How does a small protein grip a helical surface where glycines and alanines leave shallow hollows among larger nonpolar side chains, with charged groups and a loop at the edges? It must cover the nonpolar surface while giving partners to any polar groups it takes away from water. The target that poses this problem is a four helix bundle protein from Terrabacteria group bacterium ANGP1, and the design is a 79-residue minibinder.

Target sequence: MESMDLVEQVYQASRTFPRREDFGLTSQMRRAAVSVSANIAEGCGRYHTREFIQFLYTSRGSLFELMTLLDLSARLKYLADTEYMVLREKCEGILAGLSALLRSLEARIR

Starting binder: DVIKEFKKYAKKLKNAMENSKDSAEYEEILKIFDSASELIEEFEKGDEGYGEDPKKFLEFLMRFFIRKMKKLIEDLENQ

Predicted starting complex, target first:
């Protein structure tokens, strides 16, 4: 499961973050990663395509938040460059799929 | 694989809802399926530099809808 795979990878990568970040950056990154999947699942539980679209937009917002926090983590040297590149590329792939789906669904409901 | 499984449960759901006046939910699920399957094919054909991640995301999403259809079928059968 690709978006759950992202959550697991974010948890693993953030295990080495400084303990002072336990309730700061580490917590924020993990919440953002979980929110990506949680909003997709919530949207799938709705009956109307318009509601599904709204949850997809919320999921995309969480994905953008996660990408920003990954960039910050790399700049602070909390993430090795190789870990950062892997996570960043995965987020970009999910974003491409999610954005394409949103465009297609928006076109169908007009 | 996931597309074949989707079609299987979509057919079962359509049959289960034949005695129901509410076909709108089935039509909504079909819209999502059509969009996702077309995009999976486009990402498979294209060299967009994303690898398999967009396809895997779309397949993950389709599995949520397969689970939703299974639940709806069970609910209709247990009325």
């Amino acid at each position: 499961m690709e978006s759950m795979d992202l959550v697991e990878q974010v948890y693993q990568a953030s295990r080495t973050f400084p303990r002072r970040e336990d309730f700061g950056l580490t917590s924020q990154m993990r919440r953002a990663a979980v929110s990506v999947s949680a909003n997709i699942a919530e949207g799938c539980g709705r009956y109307h395509t318009r509601e599904f679209i709204q949850f997809l937009y919320t999921s995309r917002g969480s994905l953008f938040e996660l990408m920003t926090l990954l960039d910050l983590s790399a700049r602070l040297k909390y993430l090795a460059d190789t870990e950062y590149m892997v996570l960043r590329e995965k987020c970009e792939g999910i974003l491409a799929g999610l954005s394409a789906l949103l465009r297609s669904l928006e076109a169908r409901i007009r | 694989d996931v597309i074949k499984e989707f079609k299987k449960y979509a057919k079962k759901l359509k049959n289960a809802m034949e005695n129901s006046k509410d076909s709108a939910e089935y039509e909504e699920i079909l819209k999502i399926f059509d969009s996702a399957s077309e995009l999976i094919e486009e990402f498979e054909k294209g060299d967009e530099g994303y690898g398999e991640d967009p396809k895997k995301f779309l397949e993950f999403l389709m599995r949520f809808f397969i689970r939703k259809m299974k639940k709806l079928i069970e609910d209709l059968e247990n009325q």

All structures and effects on binding here are a model's computed estimates, not measurements. Replacements are always in the binder, and each variant is built on and compared with the template, the best design so far.

Statement: changing Glu28 to Asp and Phe57 to Val would impair predicted recognition of the target. True?

Prediction: True, recognition is impaired, and the template stays. Binder Glu28 hydrogen-bonds to target Thr49, while binder Phe57 rests against target Ile40, Ile94, Gly97 and Leu98. Both replacements are shorter and may fall short of these partners, although the variant cannot be placed reliably enough to tell.

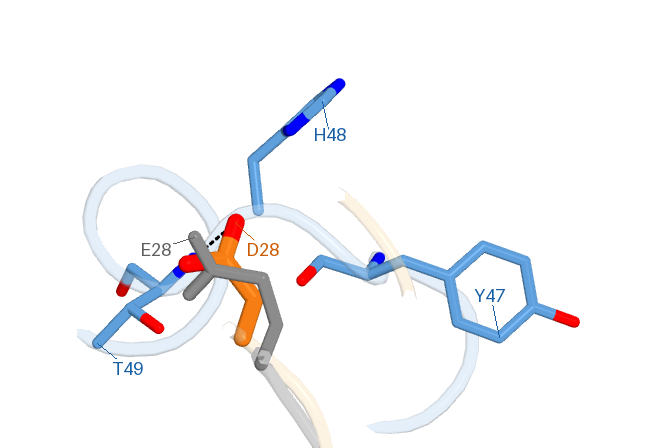
Glu28 to Asp, with the old side chain gray, the new one orange, and target Tyr47, His48 and Thr49 blue. In every panel, a dashed line is a polar contact in that particular model; the discussion ignores those that don't recur across predictions.

Could Ile32 to Val with Leu58 to Ala boost modelled binding?

Prediction: No, it likely reduces binding greatly. Binder Ile32 meets target Phe52, and binder Leu58 meets target Leu101. Trimming both leaves no trustworthy arrangement of the complex. Lost nonpolar contact is a plausible cause, but neither replacement is tested alone.

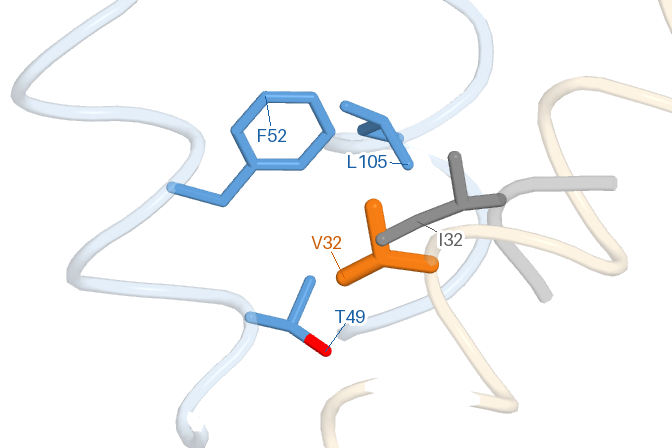
Ile32 to Val beside target Thr49, Phe52 and Leu105.

True or false: Glu28 to Ser with Phe57 to Trp would boost predicted affinity.

Prediction: False; expected affinity falls sharply, and the binder's position becomes uncertain. Serine may be too short to reach target Thr49, and tryptophan's double ring may not fit where phenylalanine lies between target Ile40 and Ile94.

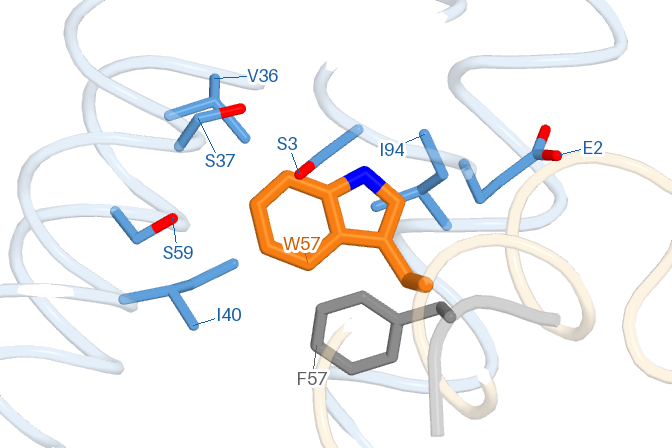
Phe57 to Trp, overlaid on the template's pose, near target Ser37, Ile40 and Ile94.

Does Glu28 to Gln with Ser35 to Met improve complementarity at the modelled interface?

Prediction: No, computed binding is much worse, with no dependable placement. In the template, binder Ser35 hydrogen-bonds to target Ser104 and Arg108 and touches target Leu105. Methionine removes that hydroxyl and adds bulk, while glutamine removes the charge facing target Thr49. Either could contribute.

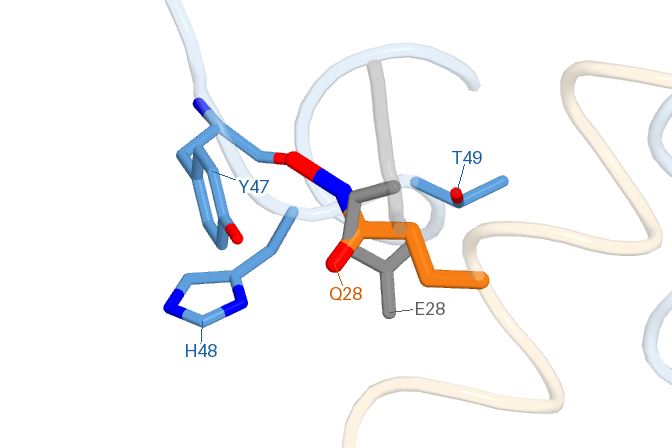
Glu28 to Gln beside target Tyr47, His48 and Thr49.

Compared with the template, is the variant with Ser35 to Asp and Phe57 to His expected to bind better?

Prediction: No, modelled binding declines steeply, and no clear docking emerges. Aspartate might pair with target Arg108, but it also brings charge beside target Leu105. Histidine puts a polar ring into phenylalanine's nonpolar seat. The cost of stripping water from these groups may explain the loss.

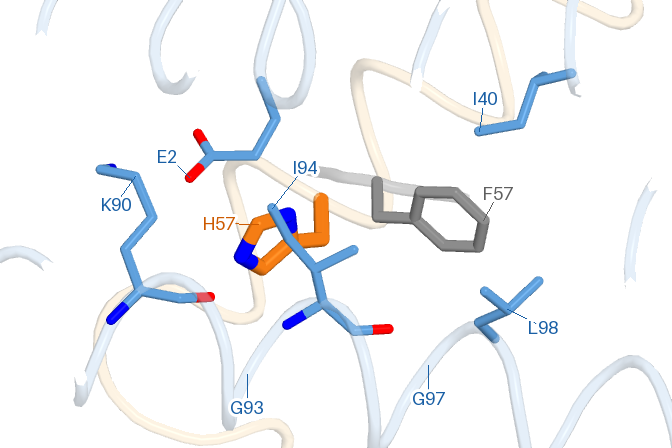
Phe57 to His, overlaid on the template's pose, near target Ile40, Ile94, Gly97 and Leu98.

Statement: Lys31 to Val with Lys56 to Met would impair predicted recognition. True?

Prediction: Not true; recognition improves, and this variant becomes the template. Binder Lys31 only grazes target Thr49, Leu105 and Arg108, whereas valine settles against that arginine. Binder Met56 keeps the lysine's contact with target Glu2. Removing a positive charge near the arginine may help, though the two replacements share the credit.

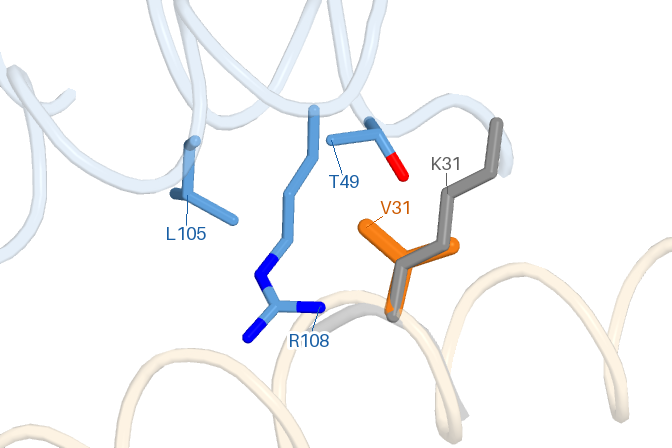
Lys31 to Val beside target Thr49, Leu105 and Arg108.

Could Phe43 to Gln with Arg67 to Glu strengthen computed binding?

Prediction: No, it likely weakens binding severely, leaving the complex poorly defined. Binder Phe43 covers target Ala100, a nonpolar spot that glutamine probably suits less well. Binder Arg67 has no regular target partner, so any effect of its charge reversal is presumably indirect.

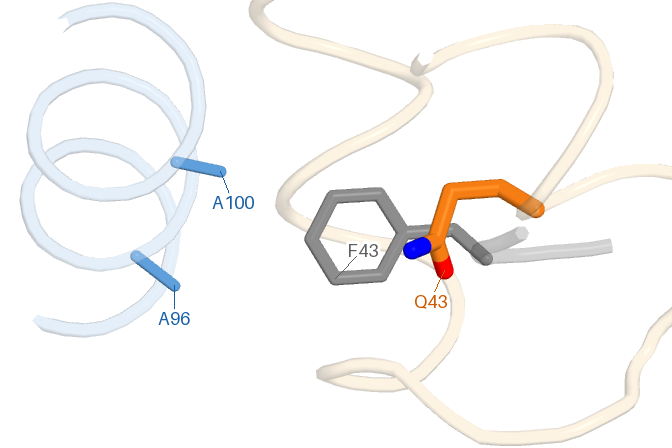
Phe43 to Gln beside target Ala96 and Ala100.

True or false: Ala24 to Pro with Phe43 to Tyr would raise predicted affinity.

Prediction: False; expected affinity goes down. Binder Ala24 touches target Tyr47 and binder Phe43 touches target Ala100, but neither new residue holds a lasting contact. Proline constrains the helix backbone and tyrosine adds a hydroxyl that needs a partner, so either might shift the fit.

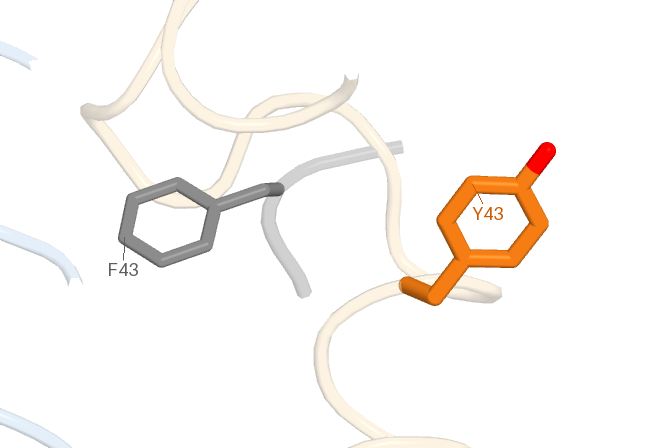
Phe43 to Tyr, with the template overlaid on the new pose and no target residue close enough to draw.

Does Ile32 to Trp with Phe65 to Ser improve the modelled fit?

Prediction: No, computed binding worsens greatly, and the variant has no reliable position. Binder Ile32 and Phe65 both contact target Phe52, and the latter also meets target Cys44. Tryptophan may crowd one side of this cluster while serine uncovers the other.

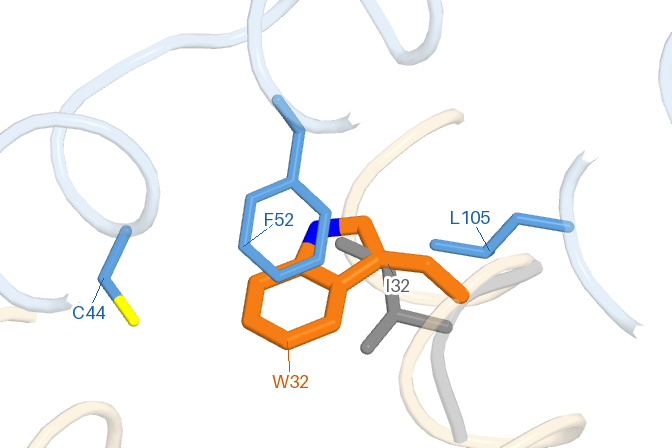
Ile32 to Trp beside target Cys44, Phe52 and Leu105.

Against the template, does the variant with Asp53 to Tyr and Phe64 to Thr show improved predicted binding?

Prediction: Yes, by a large margin, and it becomes the template. Binder Asp53 touches target Gly93 but sits near the like charge of target Glu2. Tyrosine removes that charge and spreads across target Glu89, Lys90 and Gly93. Binder Thr64 retains the contact with target Cys44, and binder Glu28 gains one with target Tyr47. Less repulsion and broader packing are plausible reasons, though neither replacement is isolated.

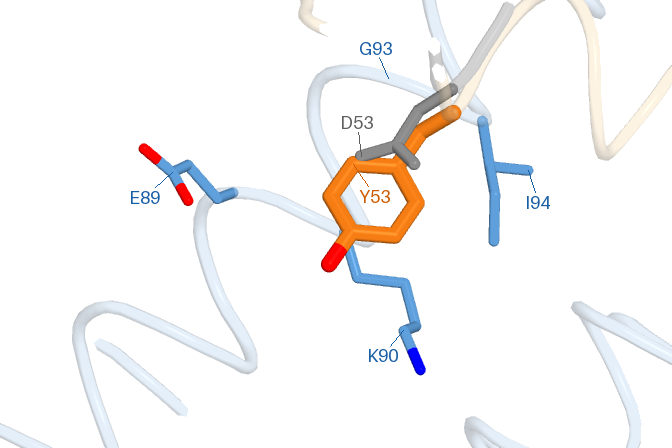
Asp53 to Tyr beside target Glu89, Lys90, Gly93 and Ile94.

Statement: Val31 to Glu with Ser35 to Met would impair modelled recognition. True?

Prediction: True, and badly. Although glutamate might seem a natural partner for target Arg108, neither new side chain engages the target consistently. Binder Val31's packing on that arginine disappears, as do the serine's hydrogen bonds and binder Glu38's salt bridge to it. Binder Lys68 also loses its bond to the backbone of target Arg46, suggesting a disturbance across the interface.

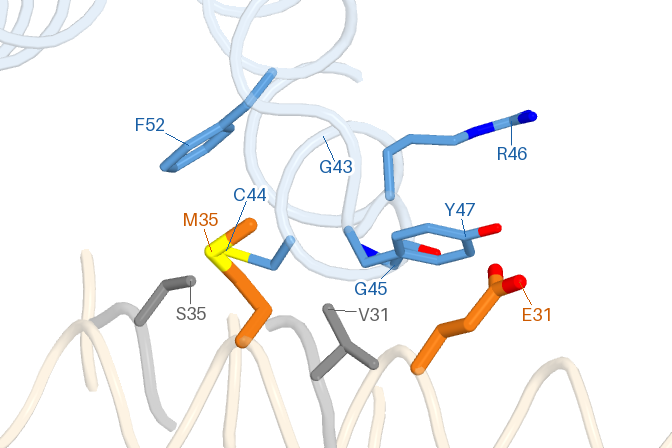
Ser35 to Met and Val31 to Glu, with the template overlaid on the new pose, near target Cys44, Arg46, Tyr47 and Phe52.

Could Met56 to Arg with Leu61 to Phe boost expected binding?

Prediction: No, it likely reduces binding greatly, even though binder Arg56 gains a salt bridge to target Glu2. Binder Phe61 meets target Cys44 and Leu101, where leucine meets target Phe52. Binder Lys68 now lies against target Cys44 and Gly45 but loses its hydrogen bonds to the target backbone at Cys44 and Arg46. The larger ring may disturb this region by more than a salt bridge can repay.

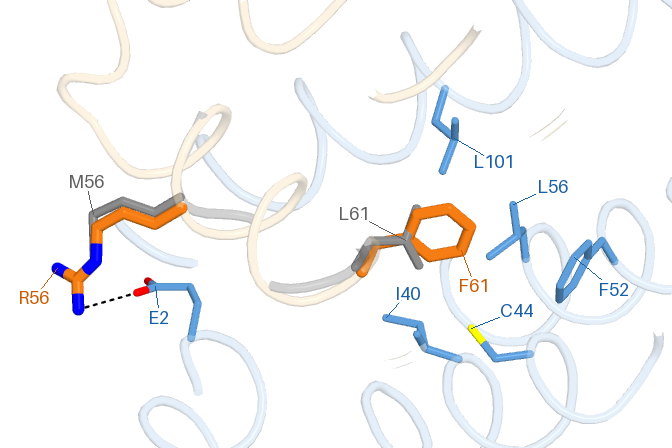
Leu61 to Phe and Met56 to Arg near target Glu2, Cys44, Phe52 and Leu101.

True or false: Phe57 to Thr with Phe60 to Ser would increase computed affinity.

Prediction: False; modelled affinity drops steeply, and no convincing complex forms. The variant gives up one ring lying on the target patch around Ile94 and another touching target Met1. Small polar side chains probably cannot cover the same surface.

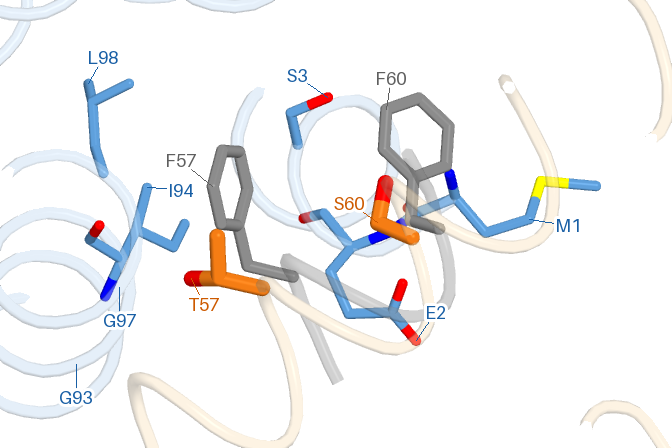
Phe57 to Thr and Phe60 to Ser, overlaid on the template's pose, near target Met1, Ile94, Gly97 and Leu98.

Does Tyr53 to His with Pro54 to Thr improve predicted complementarity?

Prediction: No, computed binding worsens despite new hydrogen bonds. Binder His53 bonds to target Glu2 and still meets target Glu89 and Lys90, but leaves target Gly93. Binder Thr54 touches that glycine, as proline does, and bonds to its backbone. Contacts also form around target Tyr47 and Thr49, while binder Phe43 and Tyr50 lose target Ala100 and Ala96, respectively. The lost aromatic packing may outweigh the gains.

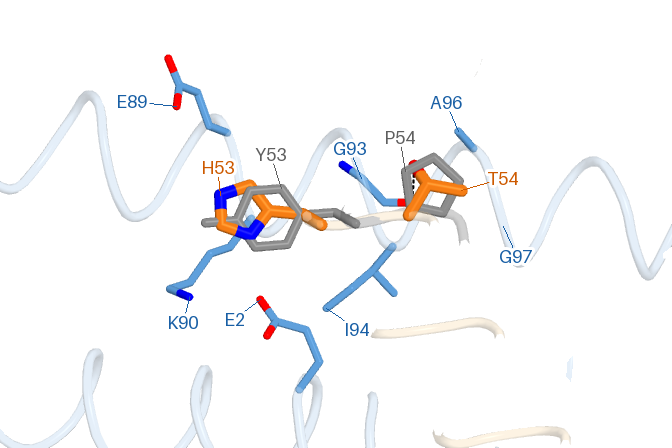
Tyr53 to His and Pro54 to Thr near target Glu2, Glu89, Lys90 and Gly93.

Relative to the template, is binding predicted to improve with Phe43 to Asp and Phe57 to Arg?

Prediction: No, it declines sharply, and the binder's placement is unresolved. Binder Phe43 covers target Gly97 and Ala100, next to the nonpolar patch under binder Phe57. Charged replacements would probably shed water there with little compensation.

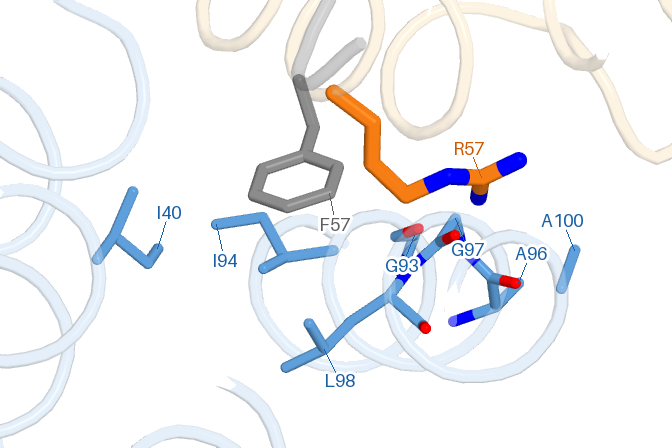
Phe57 to Arg, overlaid on the template's pose, near target Ile40, Ile94, Gly97 and Leu98.

Statement: Ile32 to Val with Leu61 to Val would impair computed recognition. True?

Prediction: Not true; recognition improves greatly, and this variant becomes the template. Both valines keep contact with target Phe52, and binder Val61 also meets target Leu101. Target Tyr47 loses its contact with binder Glu28 but gains packing from binder Ala24 and hydrogen bonds from binder Asp22 and the backbone of binder Glu25. Smaller side chains may let the binder seat better against this loop. Ile32 to Val also appears in the unfavorable pairing with Leu58 to Ala, which casts suspicion on the alanine, although the templates differ.

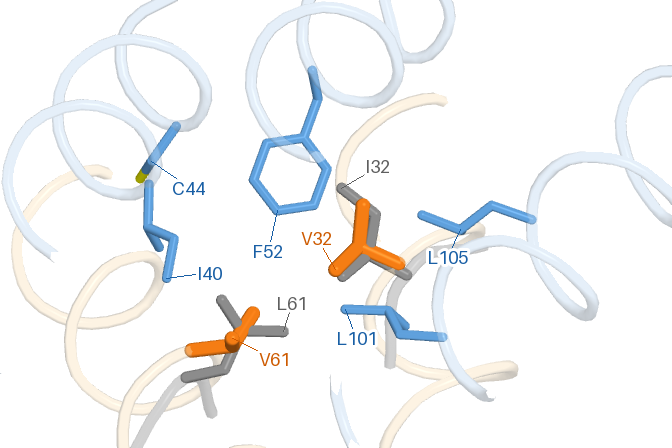
Leu61 to Val and Ile32 to Val near target Cys44, Phe52, Leu101 and Leu105.

Could Lys4 to Glu with Glu59 to Arg boost modelled binding?

Prediction: No, binding likely stays about level, and the template is kept. Neither binder position has a persistent target contact before or after, which probably explains why reversing their charges matters so little.

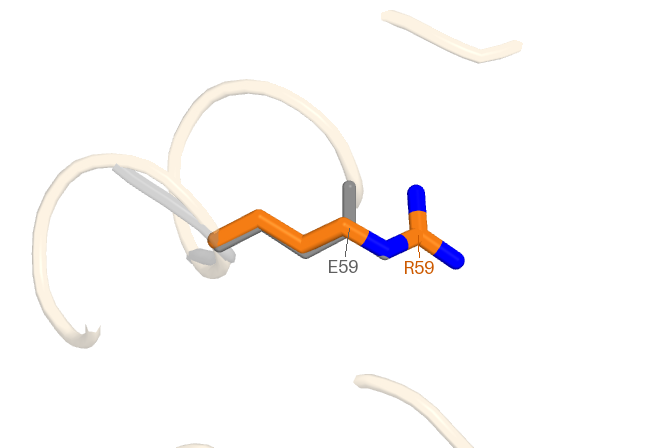
Glu59 to Arg, with no target residue close enough to draw.

The best design overall carries Lys31 to Val, Ile32 to Val, Asp53 to Tyr, Lys56 to Met, Leu61 to Val and Phe64 to Thr, and it is predicted to bind far better than the starting binder.

Final sequence: DVIKEFKKYAKKLKNAMENSKDSAEYEEILVVFDSASELIEEFEKGDEGYGEYPKMFLEFVMRTFIRKMKKLIEDLENQ

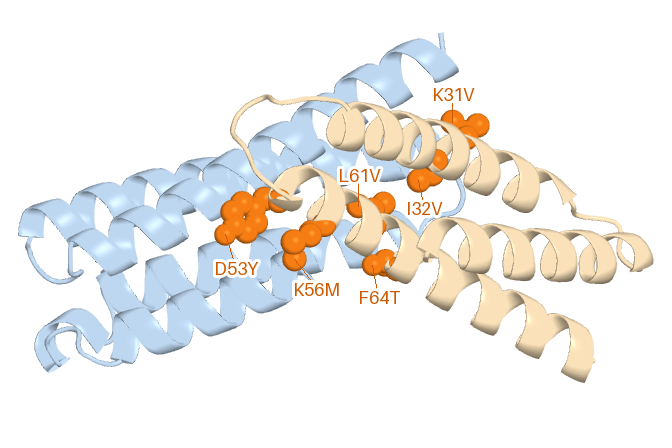
The final complex, with the target pale blue, the binder pale orange and the side chains that differ from the start as orange spheres.

What does this target want from a binder? Since replacements come in pairs, preferences at single positions are inferences. The predictions favor aromatic cover along the target helix bearing Gly93, Gly97 and Ala100, supplied by binder Phe43, Tyr50, Tyr53 and Phe57. Binder Leu39 and Leu58 extend the nonpolar contact to target Leu101, and binder Phe60 to target Met1. Around target Phe52 and Cys44, they favor compact side chains at binder positions 32, 61 and 64, alongside the ring of binder Phe65.

At the polar edges, the predictions favor binder Val31, Ser35 and Glu38 around target Arg108, providing packing, a small hydroxyl and an opposite charge. They also favor hydrogen bonds from binder Asp22, Glu25, Glu28 and Lys68 to the target stretch from Cys44 to Thr49. They disfavor variants that replace binder Glu28, Ser35, Phe43 or Phe57, add bulk at position 32 or 61, or gain a salt bridge or hydrogen bond at the expense of the surrounding fit.